The target is a serine-threonine/tyrosine-protein kinase catalytic domain-containing protein from fabids.

Target sequence: MLKINAKSDVYSYGVVLLEIITRKRPVDPSFTDGQHVIQWVRGHLKSKKDPVEILDPKLQGYPDTQIQEMLQALGISLLCTSNWADDRPTMKDMMALLREI

Starting nanobody, numbered sequentially along the chain: QVQLVESGGGLVQPGRSLRLSCAASGYSIRFRGMAWYRQAPGKQRELVASIIVPELIIYADSVKGRFTISRDNGKNTVYLQMNSLKPEDTAVYYCNVVLTNYWGQGTQVTVSS

Predicted starting complex, target first:
């Protein structure tokens, strides 16, 4: 039975989602200067590069509707890893959303 | 308590523009994701555009370059600017707060000659 605590558990889940979506480790050898996957993703977006490049390369050949769903999941993972705990969804919200996807 | 009210829909000719608004009350949209979906007759509801975090705006391929999602947090409102409208854009358009069951009632957009 999962033990769910506050917004810190949501943050950890968000990091797991990022790993799944990107196929990168939290501190992946391909990242510069030992940066965390969250910083890598946010830096990519700030550089105005195509967000599809963040996704696992094996997934990028998928139909457009699946790419949209993966990009929404990326957005959710970034919301879960917000620096402001009050801006993060609850774990209940996360489970309901993931069930619908 | 929480309400989303869409407006700005209507009947227009192909090639024209419409701007949809979604005013939220009882709920602040400032640090939340917002989305527009649409449902055409006989079809499943589909994502049109979303802005979940400021760094990532997602558009359906069918509307890229023609539609623009934006938000005004001071007015607690999200917008969908729809340019170069086509008959295939005909649908009921819904506003949604991402990660919630908060949906507006929808606004009809009809693009017809």
């Amino acid at each position: 039975m999962l033990k769910i605590n506050a917004k810190s558990d949501v943050y950890s889940y968000g990091v797991v989602l990022l790993e799944i979506i990107t196929r990168k480790r939290p501190v992946d050898p391909s990242f510069t200067d030992g940066q965390h996957v969250i910083q890598w993703v946010r830096g990519h977006l700030k550089s105005k590069k195509d967000p599809v490049e963040i996704l696992d390369p094996k997934l990028q050949g998928y139909p457009d509707t699946q790419i949209q769903e993966m990009l929404q999941a990326l957005g959710i993972s970034l919301l879960c890893t917000s620096n402001w705990a009050d801006d993060r969804p609850t774990m209940k919200d996360m489970m309901a959303l993931l069930r619908e996807i | 308590q929480v309400q989303l009210v869409e407006s700005g829909g209507g009947l227009v000719q192909p090639g024209r523009s419409l701007r949809l608004s979604c005013a939220a009350s009882g709920y602040s949209i400032r640090f939340r994701g917002m989305a527009w979906y649409r449902q055409a007759p006989g079809k499943q509801r589909e994502l049109v555009a979303s802005i979940i975090v400021p760094e990532l705006i997602i558009y359906a391929d069918s509307v890229k370059g023609r539609f623009t999602i934006s938000r005004d947090n001071g007015k607690n409102t999200v917008y969908l600017q729809m340019n170069s409208l086509k008959p295939e854009d005909t649908a009921v358009y819904y506003c949604n707060v991402v990660l919630t069951n908060y949906w507006g009632q929808g606004t009809q957009v009809t693009v017809s000659s």

All structures here come from models, and every effect on binding is predicted from those modelled interfaces rather than measured.

## Positions 52 and 99

What happens when the binder takes I52Q in CDR2 and L99F in CDR3?

Result: The variant ranks worse than the starting design. Originally, I52 lies against the target's Q72, G75, I76 and L79, and L99 against its L97. The variant cannot be placed reliably, so its contacts are unknown. A polar amide may suit that largely nonpolar patch poorly, but either mutation could be responsible.

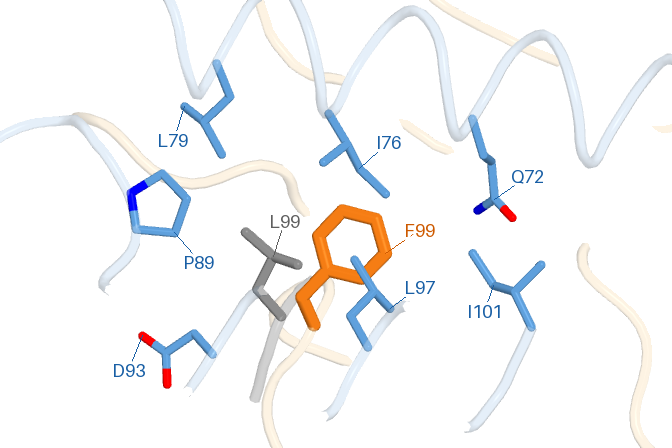
L99F on the earlier pose near target I76, L79 and L97, with the old side chain gray, the new one orange and target residues blue. These views use one predicted model apiece and draw its polar contacts as dashes; the text counts only contacts that most of the models share.

## Position 53

How does the starting design respond to V53F in CDR2?

Result: Computed binding goes down. The binder's V53 rests on target L78 and L79, while the position of F53 is uncertain. Both side chains are hydrophobic, so the likelier difficulty is fitting a large ring against the helix.

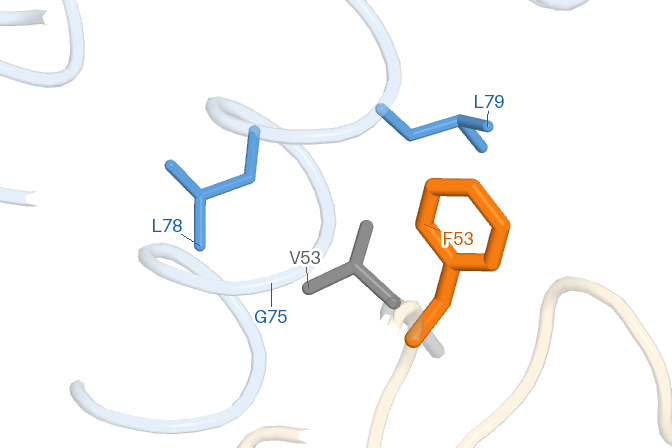
V53F beside target G75, L78 and L79.

## Positions 52 and 99 again

What if the binder pairs L99F with I52N?

Result: This pair is disfavored by the calculation. No dependable arrangement replaces the contacts of I52 and L99. Asparagine is polar like glutamine, but both variants also carry L99F, so the amides alone cannot be blamed.

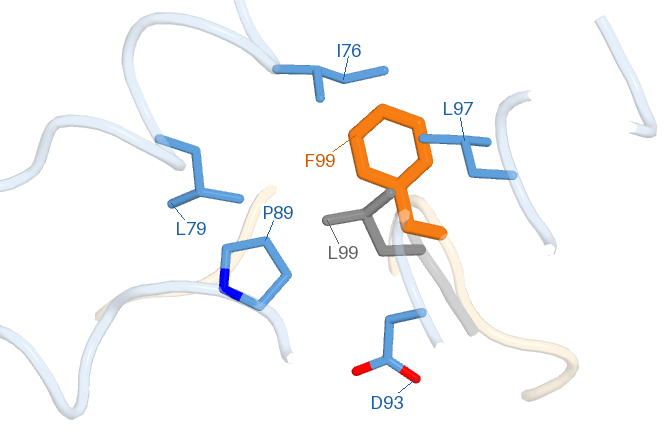
L99F on the earlier pose, near target I76, L79 and L97.

## Position 56

What does L56W do to the binder's CDR2?

Result: It is predicted to weaken binding. L56 nestles among the target's nonpolar L45, P51 and L74. Tryptophan may be too bulky there, though the model is too uncertain to show a clash.

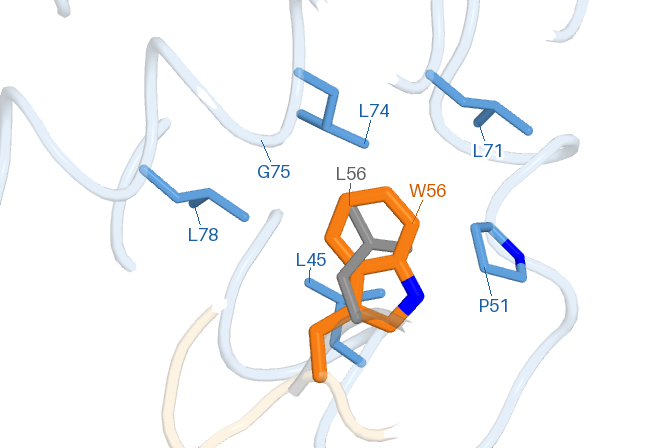
L56W among target L45, P51, L71 and L74.

## Methionine and arginine

How do I52M and L99R fare together in the binder?

Result: Predicted binding is weaker, and the docking is unresolved. Methionine keeps position 52 nonpolar but is more flexible, while arginine puts a charge where leucine met target L97. Either could be costly.

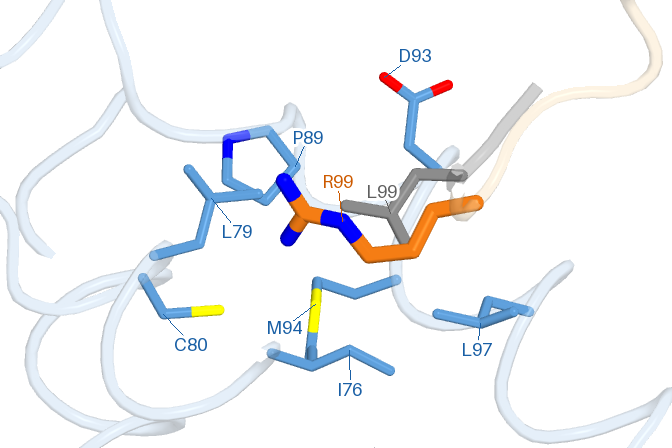
L99R on the earlier pose, near target L79, D93 and L97.

## Position 59

What follows from Y59I in the binder's CDR2?

Result: The variant ranks about the same, and the starting design is kept. Neither side chain touches the target consistently, which probably explains the indifference. The neighboring I58 loses contact with target Q72 at no evident cost.

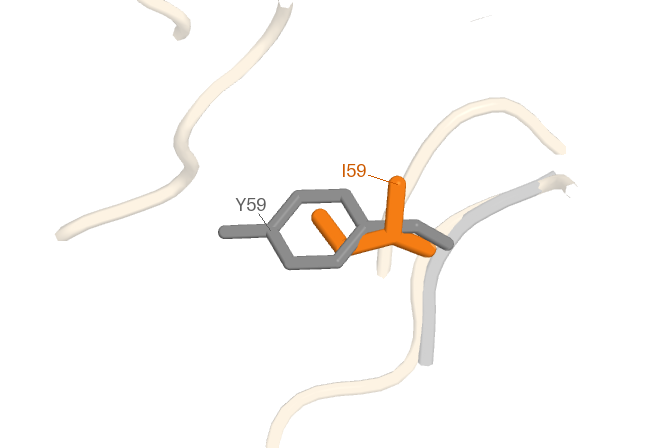
Y59I with the old binder laid onto the new pose and no target residue close enough to draw.

## Positions 55 and 99

What about the binder mutations E55W and L99K?

Result: Computed binding drops sharply. In the starting design, E55 forms a salt bridge with target R42 and leans on L45. Tryptophan cannot supply that charge, and lysine adds one where leucine met target L97. Both are plausible costs, but the variant has no trustworthy placement.

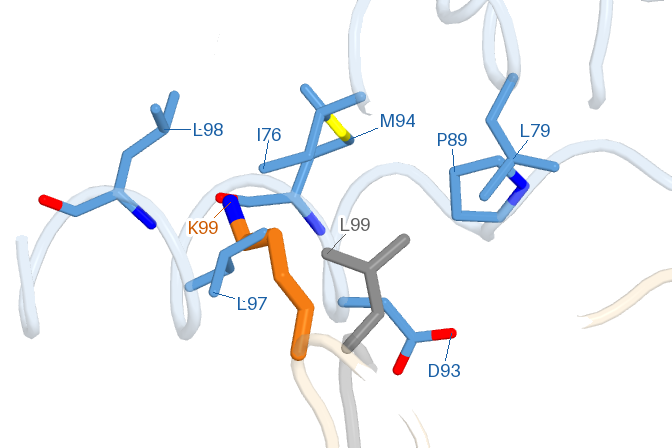
L99K on the earlier pose, near target L79, D93 and L97.

## Positions 56, 58 and 99

How does the binder handle L56K, I58V and L99F at once?

Result: It ranks far worse, and where it sits is unclear. Lysine brings charge to the nonpolar site of L56, and valine shortens a side chain that reached target L71 and Q72. Burying a charge is expensive, but no mutation is isolated here.

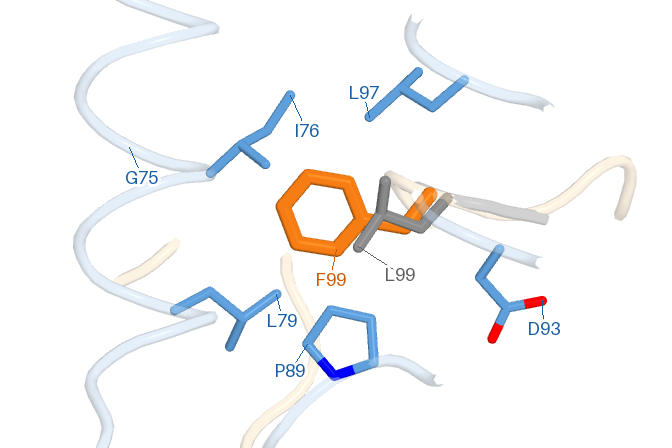
L99F on the earlier pose, near target G75, I76, L79 and L97.

## Positions 33 and 101

What comes of G33S in the binder's CDR1 with N101D in CDR3?

Result: The calculation disfavors the pair and leaves the binder's position in doubt. G33 has no lasting target contact, and N101 only grazes target E100. Aspartate might repel that glutamate, but the contacts offer little explanation.

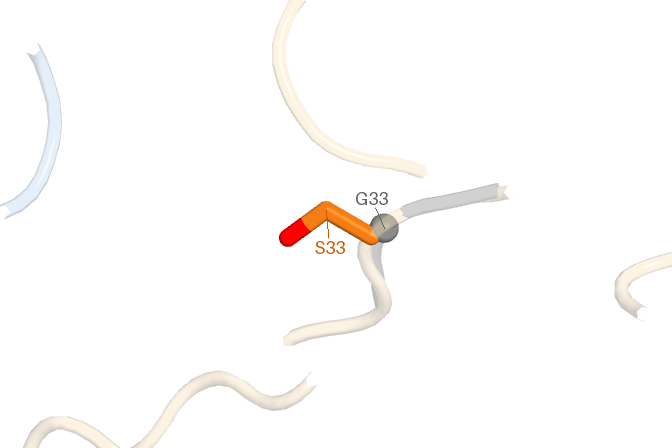
G33S on the earlier pose, with no target residue close enough to draw.

## Positions 32 and 52

What happens with R32K in the binder's CDR1 and I52V in CDR2?

Result: Predicted binding is stronger, and this variant becomes the best design so far. R32 had no stable partner, whereas K32 forms a salt bridge with target D93. V52 gives up target Q72 but keeps G75, I76 and L79, and the binder's L99 gains Q72 and A73. The charge pair may help, though the mutations share the credit.

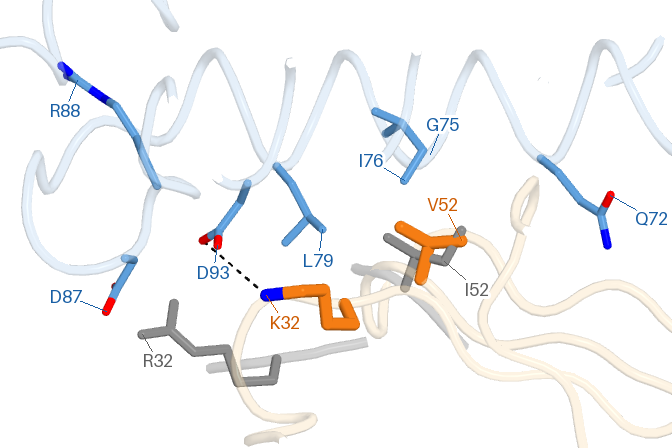
I52V and R32K with target Q72, G75, I76, L79 and D93.

## Tyrosine at 52

With K32 and V52 in place, what does V52Y do?

Result: Computed binding goes up, making this the best design so far. The binder shifts, and Y52 meets target L71 and Q72 instead of G75, I76 and L79. The binder's R30 loses a salt bridge with target D87, while F31 leaves D86 and D87 for L79, D93 and L97. The gain may come both from tyrosine's broad face and from more hydrophobic surroundings for F31.

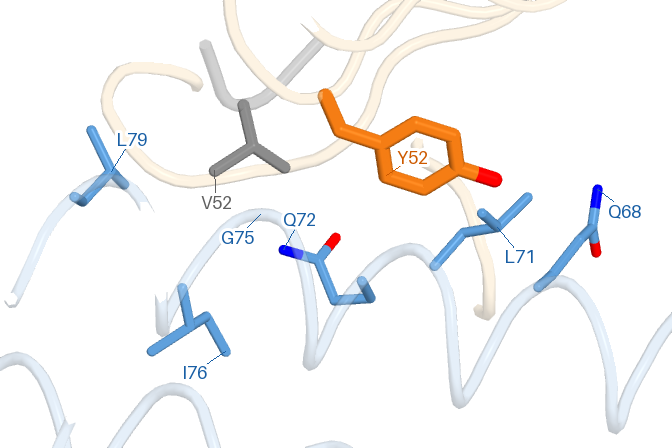
V52Y near target L71, Q72, G75 and L79.

## Leucine at 52

How does Y52L compare with the best design so far?

Result: Predicted binding is much weaker, so tyrosine stays. L52 touches target Q72 and G75 but misses L71. The binder also loses hydrogen bonds from the G33 backbone to target Q72 and from framework Y37 to Q68, and V53 leaves G75. The ring seems to support a wider arrangement that leucine cannot.

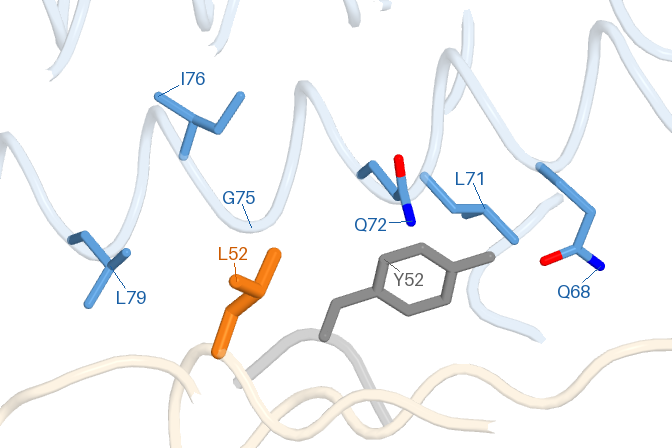
Y52L near target Q68, L71, Q72 and G75.

## Positions 31, 52 and 55

What if the binder receives F31S, Y52N and E55D?

Result: The variant is strongly disfavored and cannot be docked with certainty. Small polar groups replace F31, which covers target L79, P89, D93 and L97, and Y52, which covers L71 and Q72. Aspartate keeps the charge of E55 but has less reach toward target R42. Any of these could contribute.

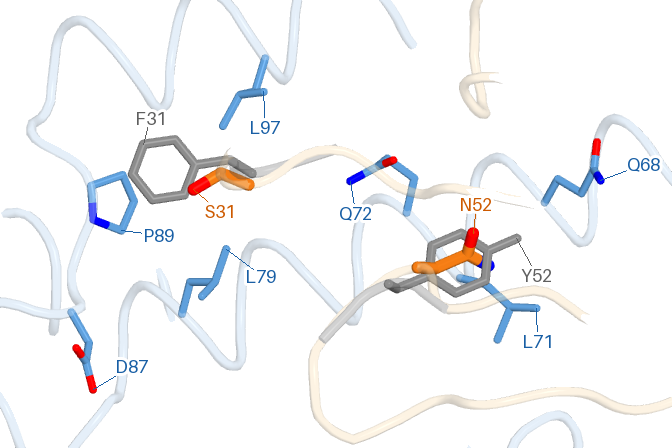
F31S and Y52N on the earlier pose, near target L71, Q72, L79 and L97.

## Positions 28 and 98

What is the effect of S28T in the binder's CDR1 and V98L in CDR3?

Result: Computed binding is essentially unchanged, and neither mutation is kept. Position 28 stays free of steady contact. V98 rests against target Q68, which L98 merely brushes, so the larger side chain appears to add nothing.

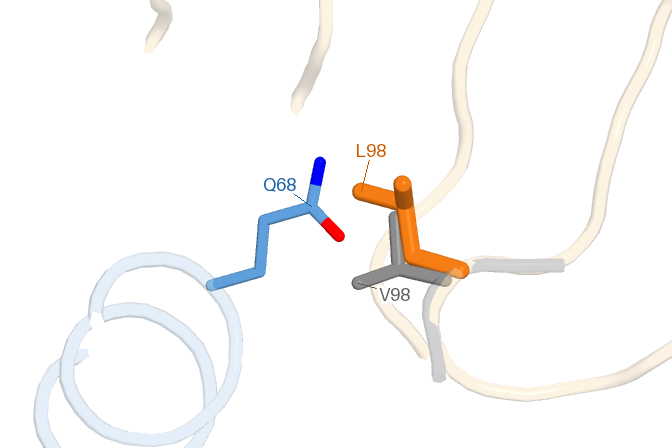
V98L beside target Q68.

## Positions 31, 33 and 56

How do F31Y, G33S and L56F work together in the binder?

Result: They are predicted to weaken binding greatly. Y31 keeps target L79 and L97 but loses P89, D93 and a backbone hydrogen bond to Q72. S33, like G33, hydrogen-bonds to Q72. F56 adds target L45 and G75 to the leucine's contacts, and the binder's P54 gains G75 and L78. However, V53 loses target L78 and the E55 salt bridge to R42 breaks. The added packing apparently fails to offset these losses.

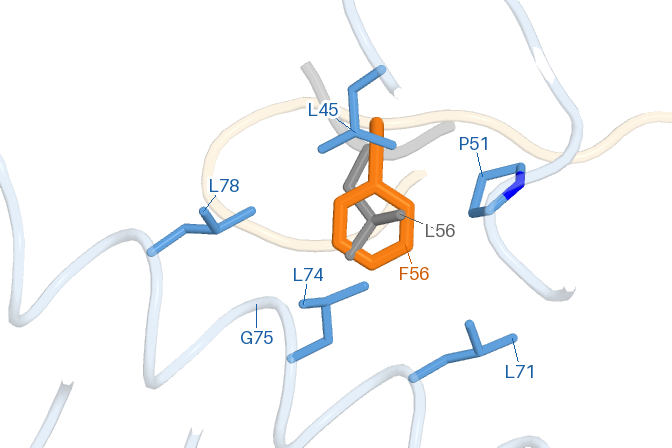
L56F among target L45, P51, L71, L74 and L78.

## Positions 33, 53 and 58

What do G33P, V53T and I58L do to the best design so far?

Result: The variant ranks better, and all three mutations are kept. P33 presses against target Q72 in place of glycine's backbone hydrogen bond. T53 retains G75 and L79 but releases L78, and L58 keeps isoleucine's contacts with P51 and L71. The binder's E55 now also packs against target R42, while K32 loses a salt bridge it had acquired with E100. Proline may stiffen the loop, but no mutation can be credited alone.

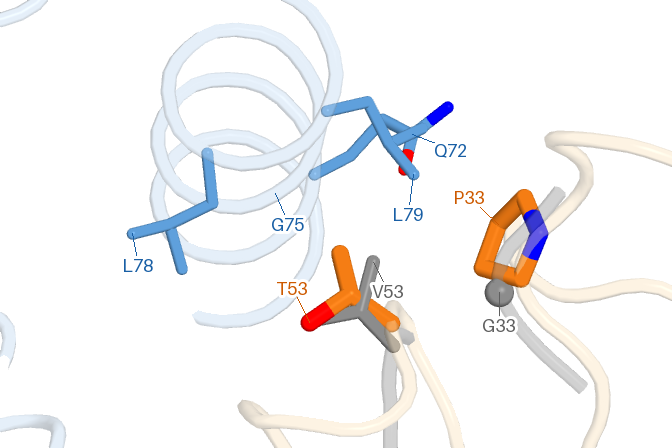
V53T and G33P near target Q72, G75, L78 and L79.

## What the predictions favor

The best design overall carries R32K, G33P, I52Y, V53T and I58L. It ranks far better than the start, and its interface is modelled with confidence.

Final sequence: QVQLVESGGGLVQPGRSLRLSCAASGYSIRFKPMAWYRQAPGKQRELVASIYTPELILYADSVKGRFTISRDNGKNTVYLQMNSLKPEDTAVYYCNVVLTNYWGQGTQVTVSS

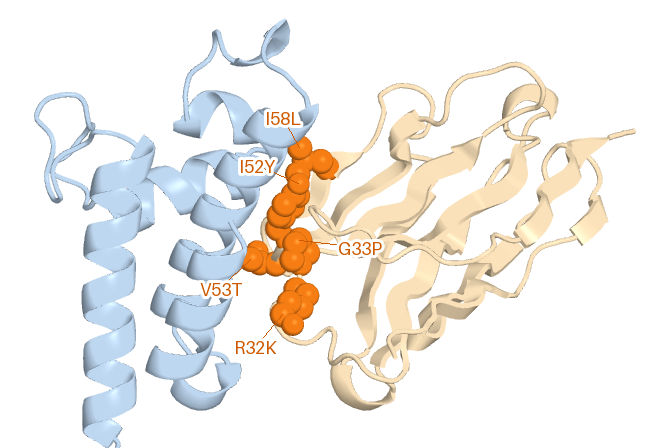
The final complex, with the target pale blue, the binder pale orange and side chains that differ from the start as orange spheres.

The predictions favor aromatic side chains at binder positions 31 and 52: phenylalanine against target L79, R88, P89 and L97, and tyrosine against L71 and Q72. That tyrosine has the clearest support, from single mutations. Medium-sized nonpolar residues suit 56 and 58, over the target patch around P51 and L71. Compact residues fit at 33, against Q72, and at 53, against G75 and L79.

Polar links complete the modelled interface: binder E55 pairs with target R42, Y37 hydrogen-bonds to Q68, and R30 to the D86 backbone. The binder's K32 ends up against target L97, and V98 and L99 both meet Q68.

The calculation disfavors phenylalanine at binder position 53, tryptophan at 56 and leucine in place of Y52. Replacing E55 or L99, or putting a charge at 56, also looks risky, although that evidence comes only from combined mutations.